# Editing a minibinder against a Fido domain protein

The target was a Fido domain-containing protein from Scardovia wiggsiae.

Target sequence: MCIRPVVIDDEIQIDALVEDIARFHNDAIKIKGYAGSAAERDKRQLQEKQHLKTVLDNVFHPLFGTPLENRFKDAFAQLAHCMVIIAKDHIFLDGNKRTAVKCMSIWYNYGVNLDIDDPPDPEKNLIYKWIEGIVKKERTETELADYLRQHQTPADTNN

Starting binder sequence: SAKEKFRELEKEAKEAIKNNDEKKLEETLERIQKVAEEDSDSDQIKAIGRVFISNLIVEFKKARR

This is the structural model for those sequences.
């Protein structure tokens, strides 16, 4: 069924999620790090985290008393939007789509249960293919939200 | 399942936070990490476990203010 959008208006919590997503990115490009000197890598990582924070504030924080429900029909629309923005906003030099897929894990912590595989091979990863199709303008964010909603499972009531 | 275990361990961690029991919290976070690592076939399970751990650490920091 529908689950309300997740609200996070605590900057400590947002900063922690920025670090989690940065780690998802590092895992996604694990074979090689960024090129360049240590100082250049540190500066780029700072810029990436500042960009991520802006994205996460937009996704999770109500604006000017406007509830997130006015922007997102439900948590699935919110999650789809988050993944699409991370994939398209050029936050990282590489690995944006792979990083975006991992963001489903954040919504699980807020009660969004999905029966969707997340294999490491992008060619076998249906969510990665959805995001790729959206970047190529072959699919829409709304269609992705519908797909996620169709694959929800009942929340665990005793956990 | 790993997801069900995460929910159970989250409840234990939140109880430890409520009781200001840092030692019990650390033990519970280690168990969350172990559950995440046991499912080597799912990068999503590993990511979920990581977010549980980071969220609980934030919750503990906030409770101590």
């Amino acid at each position: 069924m529908c689950i309300r959008p997740v609200v996070i208006d605590d900057e400590i919590q947002i900063d922690a999620l920025v670090e989690d997503i940065a780690r998802f990115h590092n895992d996604a490009i694990k074979i090689k790090g960024y090129a360049g000197s240590a100082a250049e890598r540190d500066k780029r990582q700072l810029q990436e985290k500042q960009h991520l924070k802006t994205v996460l504030d937009n996704v999770f924080h109500p604006l000017f008393g406007t509830p997130l429900e006015n922007r997102f029909k439900d948590a699935f629309a919110q999650l789809a939007h988050c993944m699409v923005i991370i994939a398209k906003d050029h936050i990282f030099l590489d690995g944006n789509k792979r990083t975006a897929v991992k963001c489903m894990s954040i919504w699980y912590n807020y009660g969004v249960n999905l029966d969707i595989d997340d294999p490491p091979d992008p060619e076998k990863n249906l969510i990665y293919k959805w995001i790729e199709g959206i970047v190529k303008k072959e699919r829409t964010e709304t269609e992705l939200a519908d797909y996620l909603r169709q694959h929800q499972t009942p929340a665990d009531t005793n956990n | 399942s790993a997801k069900e275990k995460f929910r159970e361990l989250e409840k234990e961690a939140k109880e430890a936070i409520k009781n200001n029991d840092e030692k019990k919290l650390e033990e519970t976070l280690e168990r969350i990490q172990k559950v995440a690592e046991e499912d080597s076939d799912s990068d999503q399970i590993k990511a979920i476990g990581r977010v549980f751990i980071s969220n609980l650490i934030v919750e503990f920091k906030k409770a101590r203010r």

All structures and binding effects described here were computed, not measured.

## 1. R7→L, K11→M and R50→F

In the starting binder, the first baseline, R7 lay against target Y108 and hydrogen-bonded to its backbone. Binder K11 touched target N159, and binder R50 rested on target R23, another positive charge.

The binder bearing these edits was predicted to stick far worse than the baseline. It could not be placed reliably on the target, so no new contacts explained the loss, and no single edit could be blamed. The edits were dropped.

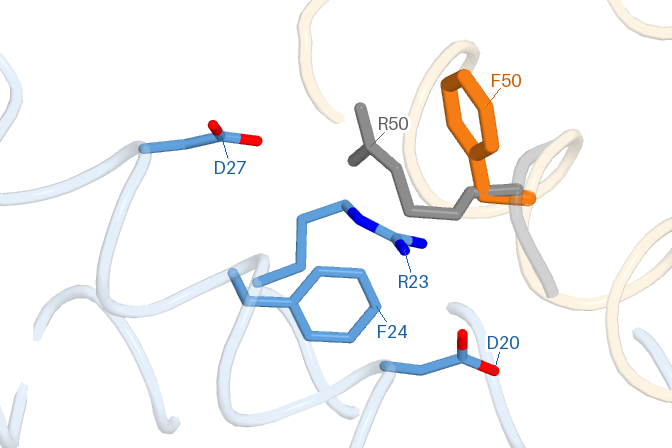
R50→F laid onto the baseline's pose, with the old side chain gray, the new one orange, and target D20, R23, F24 and D27 blue. Here and below, any dashes link polar atoms that lie close in one sampled model; some don't hold up in repeat predictions, and the text doesn't count them.

## 2. R50→Y

This edit changed only the binder arginine beside target R23. With tyrosine there, predicted affinity fell sharply, and the baseline stayed.

No dependable bound arrangement emerged. Removing a charge next to a like charge might seem helpful, but it did not help in this sequence, for reasons the contacts left open.

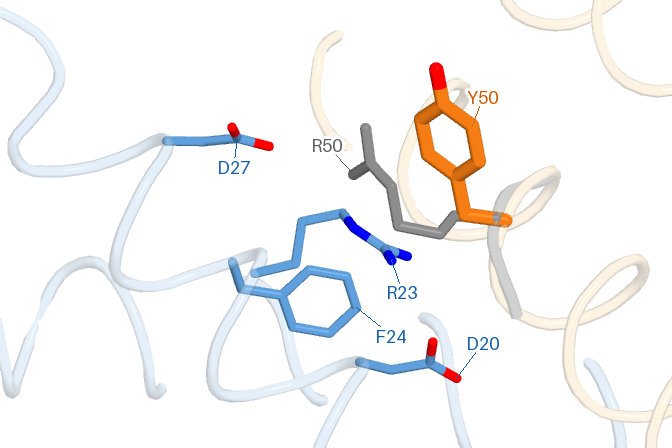
R50→Y laid onto the baseline's pose, near target D20, R23, F24 and D27.

## 3. V58→K

V58, in the binder's third helix, nestled against target I12 and Q13. The modelled interface after the edit was much less stable, so valine was retained.

The variant's position on the target was uncertain. A long, charged lysine probably made a poor substitute for a compact hydrophobic group beside the target's isoleucine.

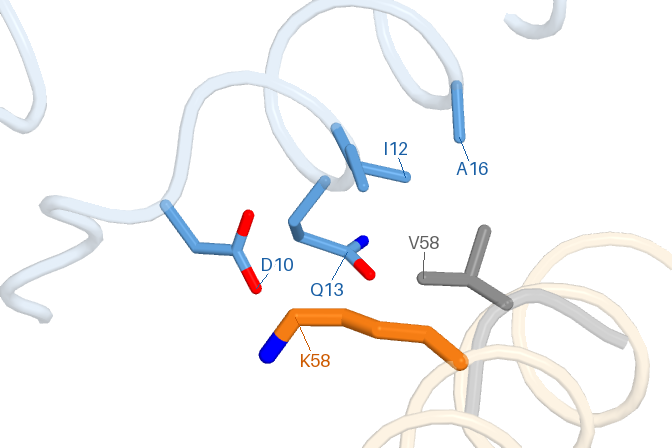
V58→K beside target D10, I12, Q13 and A16.

## 4. K11→L, S54→A and K62→R

Binder K11, in the first helix, touched target N159. On the third helix, S54 hydrogen-bonded to target D20, and K62 formed a salt bridge with target D10. Under this variant, interaction was predicted to be disfavoured, and the baseline stood.

The binder shifted. Its L11 found no lasting partner, A54 only grazed target I12, Q13 and A16, and R62 paired with target D9 instead. Alanine lacks serine's hydroxyl, so the lost bond to target D20 was one possible cause.

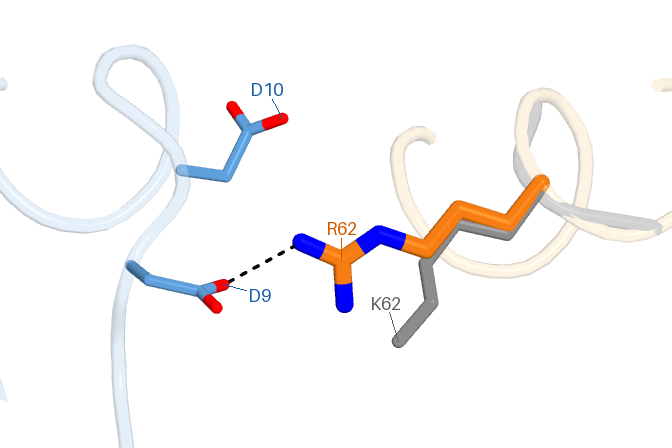
K62→R near target D9 and D10, with the old binder laid onto the new pose.

## 5. F52→M

F52, in the binder's third helix, pressed against target Y108 and N109. The binder bearing methionine was predicted to stick far better, and it became the baseline.

M52 itself only brushed target N109. Elsewhere, binder Q44 settled against target M104 and S105 and hydrogen-bonded to the S105 backbone, while binder R7 lost its bond to the backbone of target Y108. Replacing a rigid ring with a flexible chain may have let neighbouring parts of the helix seat more closely.

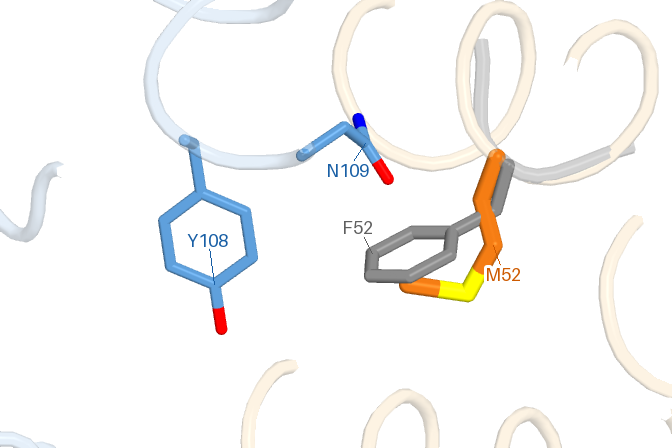
F52→M beside target Y108 and N109.

## 6. V51→R

Binder V51, midway along the third helix, sat among target D20, S105, I106 and N109. When arginine was put there, computed affinity fell steeply, and the edit was discarded.

No reliable complex was obtained. Although the target offered an acid nearby, the site was probably too tight for a large side chain whose charge is costly to bury.

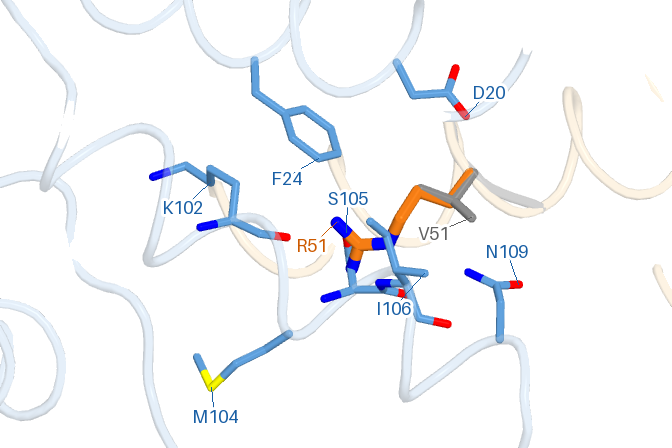
V51→R laid onto the baseline's pose, among target residues including D20, F24, S105, I106 and N109.

## 7. S1→T, Q44→R and S54→L

Binder S1 had no regular target contact. Q44, early in the third helix, touched target M104 and hydrogen-bonded to target D118 and the S105 backbone. Binder S54 bonded to target D20. The interface after these edits was predicted to be far less stable, and none was kept.

Binder T1 remained free, R44 directed its side chain to the backbone of target L114 and I116, and L54 leaned on target A16 without bonding to D20. Either the redirected side chain or the missing hydroxyl could have been responsible.

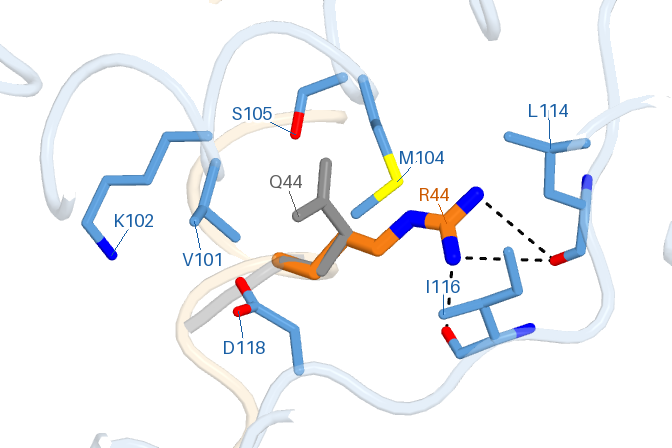
Q44→R among target residues including M104, S105, L114, I116 and D118.

## 8. Q33→E, S40→K and R50→Y

Binder Q33, in the second helix, and S40, in the following loop, had no steady partners on the target. Binder R50 lay against target R23 and F24. Under this variant, interaction was predicted to be favoured, and all three edits entered the baseline.

Binder E33 stayed out of contact, K40 skimmed target P120, and Y50 rested on target R23 without charge repulsion. The backbone of binder D43 gained hydrogen bonds to target K102 and D118, though binder Q44 lost its side-chain bond to D118.

R50→Y alone had done far worse in variant 2. Its effect may have depended on M52 or the accompanying edits, or those edits may have outweighed its cost.

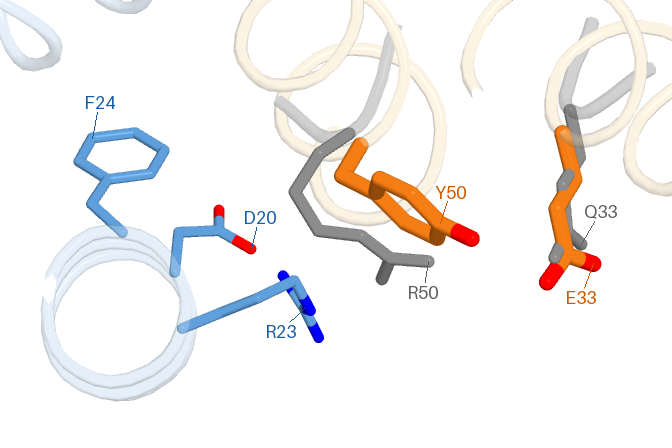
R50→Y and Q33→E, with target D20, R23 and F24.

## 9. N55→M

N55, in the binder's third helix, hydrogen-bonded to target Q13. The binder bearing methionine was expected to stick about as well as the baseline, which was retained.

M55 lay against target N109 and Y110 instead. The new packing plausibly made up for the lost hydrogen bond.

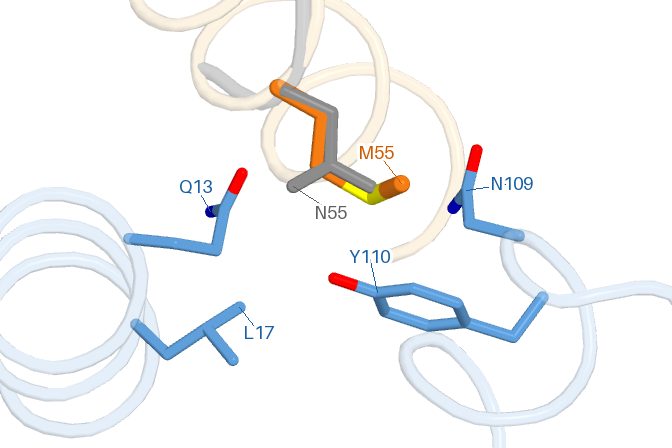
N55→M with target Q13, L17, N109 and Y110.

## 10. S42→N

Binder S42, in the loop before the third helix, lightly touched target D118 and P120. With asparagine in its place, predicted affinity fell, so serine stayed.

N42 grazed only target D118. Its neighbour D43 lost backbone hydrogen bonds to the side chains of target K102 and D118, although binder Q44 regained a bond to D118. The larger residue may have nudged the loop out of a favourable shape.

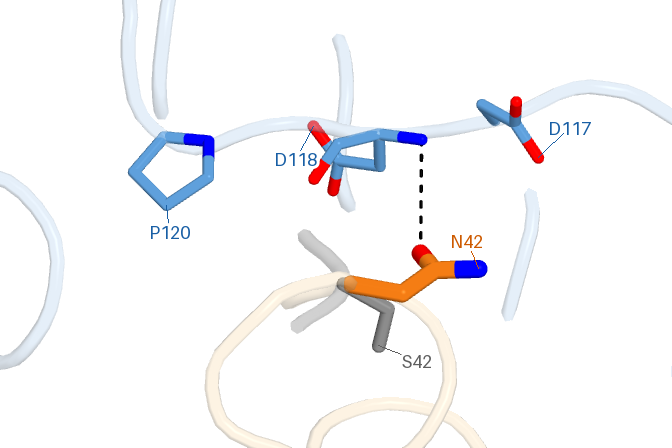
S42→N near target D117, D118 and P120.

## 11. D41→L, I45→T and S54→A

Binder loop residue D41 brushed target D118, P119 and P120. In the third helix, I45 just reached target D118, and S54 hydrogen-bonded to target D20. The computed interface after these edits was much less stable, and the variant was set aside.

Binder L41 and T45 kept no regular contact, A54 could not hydrogen-bond to target D20, and binder D43 lost its backbone bonds to target K102 and D118. A loosened loop and the absent hydroxyl may both have contributed.

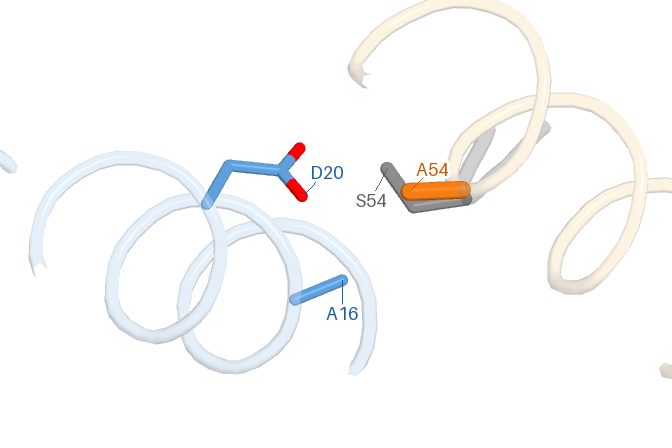
S54→A beside target A16 and D20.

## 12. R65→Y

R65, at the binder's C-terminus, made no lasting contact with the target. Under this variant, interaction was predicted to be essentially unaffected, and the baseline stood.

Y65 found no partner either, which probably explained why exchanging a charge for a ring mattered so little.

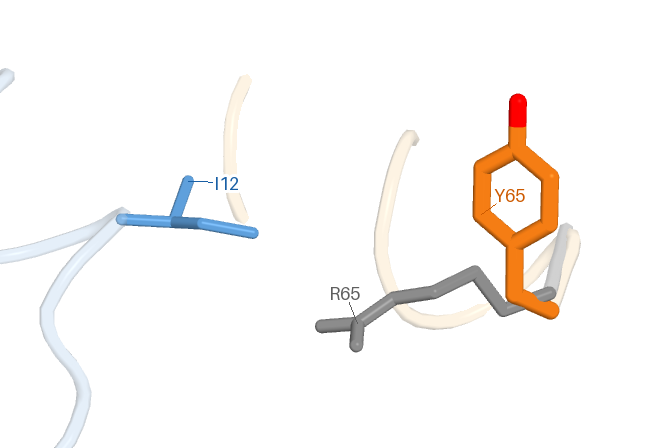
R65→Y with target I12.

## 13. S42→Q, Q44→N and N55→L

Binder S42 grazed target D118 and P120. Binder Q44 lay against target K102 and D118 and hydrogen-bonded to the backbone of target V101 and S105, while binder N55 bonded to target Q13. The binder bearing these edits was predicted to stick worse, and they were not carried forward.

Binder Q42 skimmed target D117 and D118, and L55 met target L17, N109 and Y110. Binder N44 held on to target D118 but lost the bonds to V101 and S105, perhaps because asparagine is one carbon shorter. The loop also lost bonds through binder D43, as in variant 10, so the cause may have been shared.

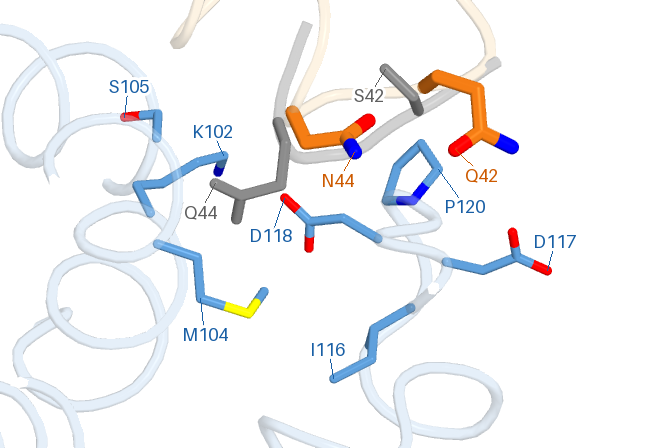
Q44→N and S42→Q near target residues including K102, S105, D117, D118 and P120.

## 14. R65→G

This edit removed the side chain of the binder's terminal arginine, which had no steady target partner. When glycine was put there, modelled affinity held about level, and the baseline was unchanged.

G65 also stayed out of contact. Together with variant 12, this suggested that the terminal side chain contributed little.

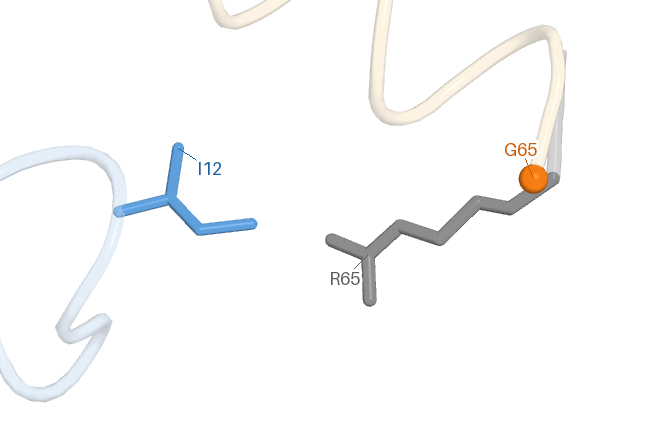
R65→G with target I12.

## 15. E4→R, Q44→K and K62→Y

Binder E4, in the first helix, lightly touched target N158 and N159. Binder Q44 bonded to the backbone of target V101 and S105, and binder K62 paired with target D10. The interface after these edits was predicted to be far less stable, so they were dropped.

Binder R4 brushed target T157 and N158. Y62 replaced the salt bridge with a hydrogen bond to target D10 and packing against D10 and I12. Binder K44 turned to the backbone of target L114 and I116, as arginine had, and binder D43 lost its backbone bonds to the target. The resemblance suggested that long, positive side chains suited position 44 poorly, though neither was tested alone.

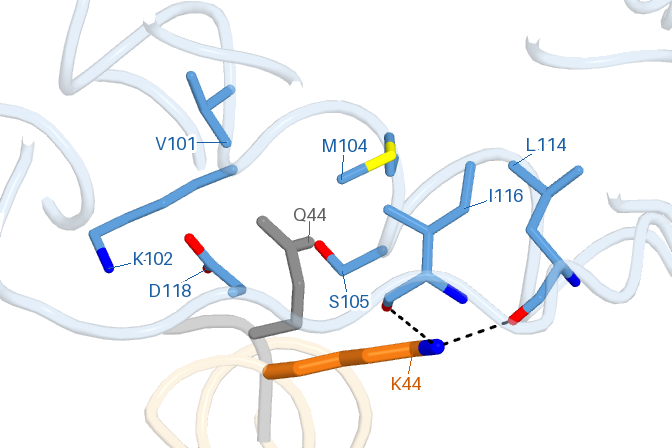
Q44→K among target residues including V101, S105, L114, I116 and D118.

## 16. D43→F, Q44→N and K46→E

Binder D43, in the loop, formed a salt bridge with target K102. In the third helix, Q44 bonded to the backbone of target V101 and S105, and K46 formed a salt bridge with target D27. Under this variant, interaction was computed to be disfavoured, and the baseline remained.

Binder F43 spread across target R98, V101, K102 and P120, but gave up the salt bridge. N44 again missed the backbone of target V101 and S105, and E46 placed a negative charge beside target D27. The added packing apparently could not offset these polar losses.

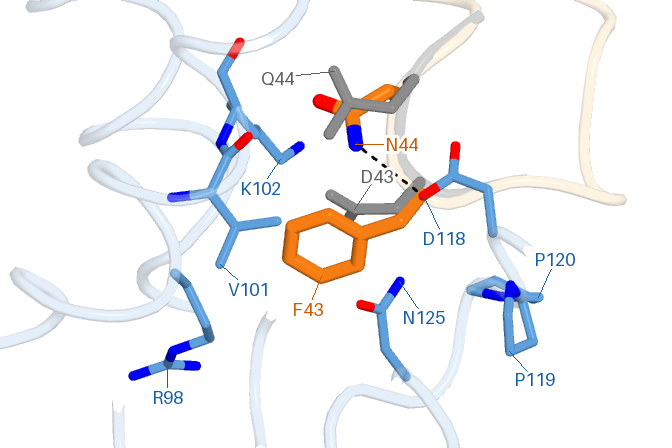
D43→F and Q44→N near target residues including R98, V101, K102, D118 and P120.

## 17. D41→E

Binder D41, in the loop, made glancing contact with target D118, P119 and P120. The binder bearing glutamate was predicted to stick about as well as the baseline, so aspartate stayed.

E41 grazed the same residues. The charge was preserved, and this edge of the interface probably had room for the extra carbon.

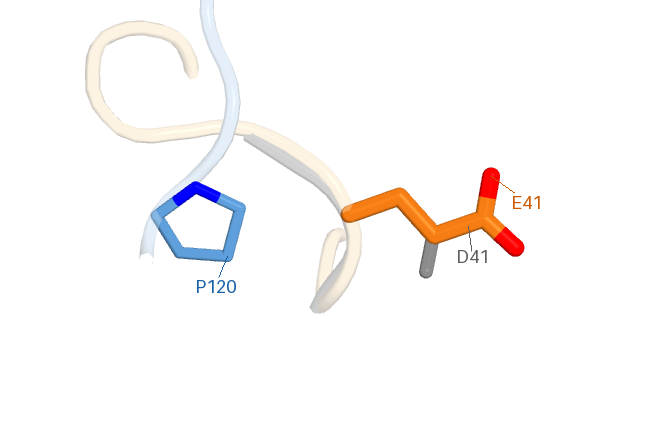
D41→E beside target P120.

## 18. T28→V

T28 sat in the binder's second helix, away from the target. When valine was put in, predicted affinity held roughly steady, and the edit was not adopted.

V28 made no target contact either. Valine resembles threonine in size and branching, so it probably left the binding face undisturbed.

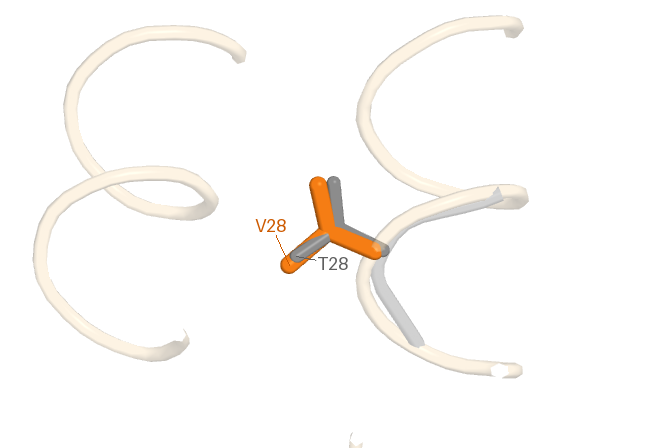
T28→V, with no target residue close enough to be drawn.

## 19. R7→K

In the baseline, R7 on the binder's first helix hydrogen-bonded to target Y108 and N113. The modelled interface after the edit was plausibly as stable as before, and arginine was kept.

K7 formed a salt bridge with target D156 instead. One polar interaction seemed to compensate for those lost.

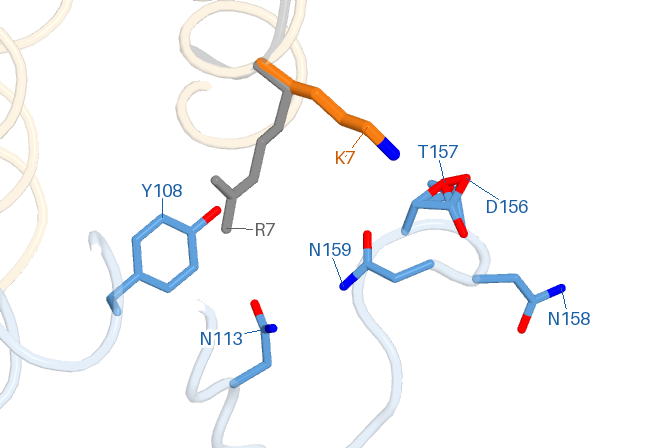
R7→K near target residues including Y108, N113 and D156.

## The resulting design

The best design overall was variant 8, which carried Q33→E, S40→K, R50→Y and F52→M. It was predicted to bind far better than the start, and its interface was modelled with confidence.

Final binder sequence: SAKEKFRELEKEAKEAIKNNDEKKLEETLERIEKVAEEDKDSDQIKAIGYVMISNLIVEFKKARR

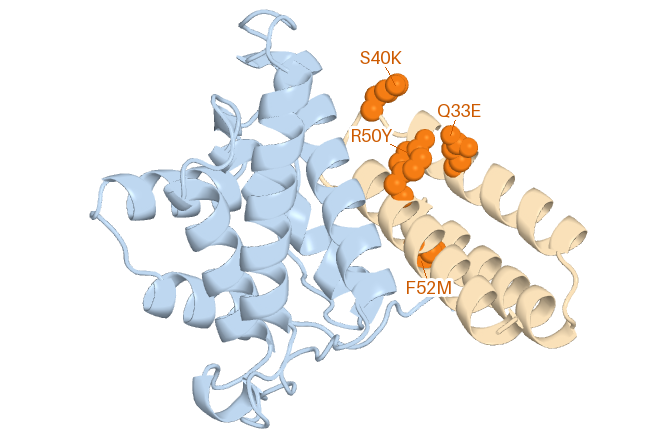
The whole final complex, with the target pale blue, the binder pale orange, and side chains that differ from the start as orange spheres.

## What this target wanted from a binder

The predictions favoured an interface carried by the binder's third helix and the preceding loop, supported by first-helix K3 and R7 at target Y108. Compact hydrophobic residues lined the third helix: A47 on target F24, I48 on target S105 and Y108, V51 on target F24 and I106, and V58 on target I12. A long, positive side chain at 51 or 58 was strongly disfavoured. Methionine in place of phenylalanine at 52 was the only gain traced to a single edit.

Around this core, the predictions favoured complementary charges, with binder D43, K46 and K62 facing target K102, D27 and D10, respectively. They also favoured glutamine at 44 to reach the target's backbone and serine at 54 to bond with target D20. Every variant altering these positions fared worse, though always with other edits present. Serine suited loop position 42 better than asparagine, probably by preserving the loop's backbone bonds.

Tyrosine at binder position 50 depended on context. The predictions tolerated lysine at 7, valine at 28, glutamate at 41, methionine at 55, and tyrosine or glycine at 65, but none offered a clear gain.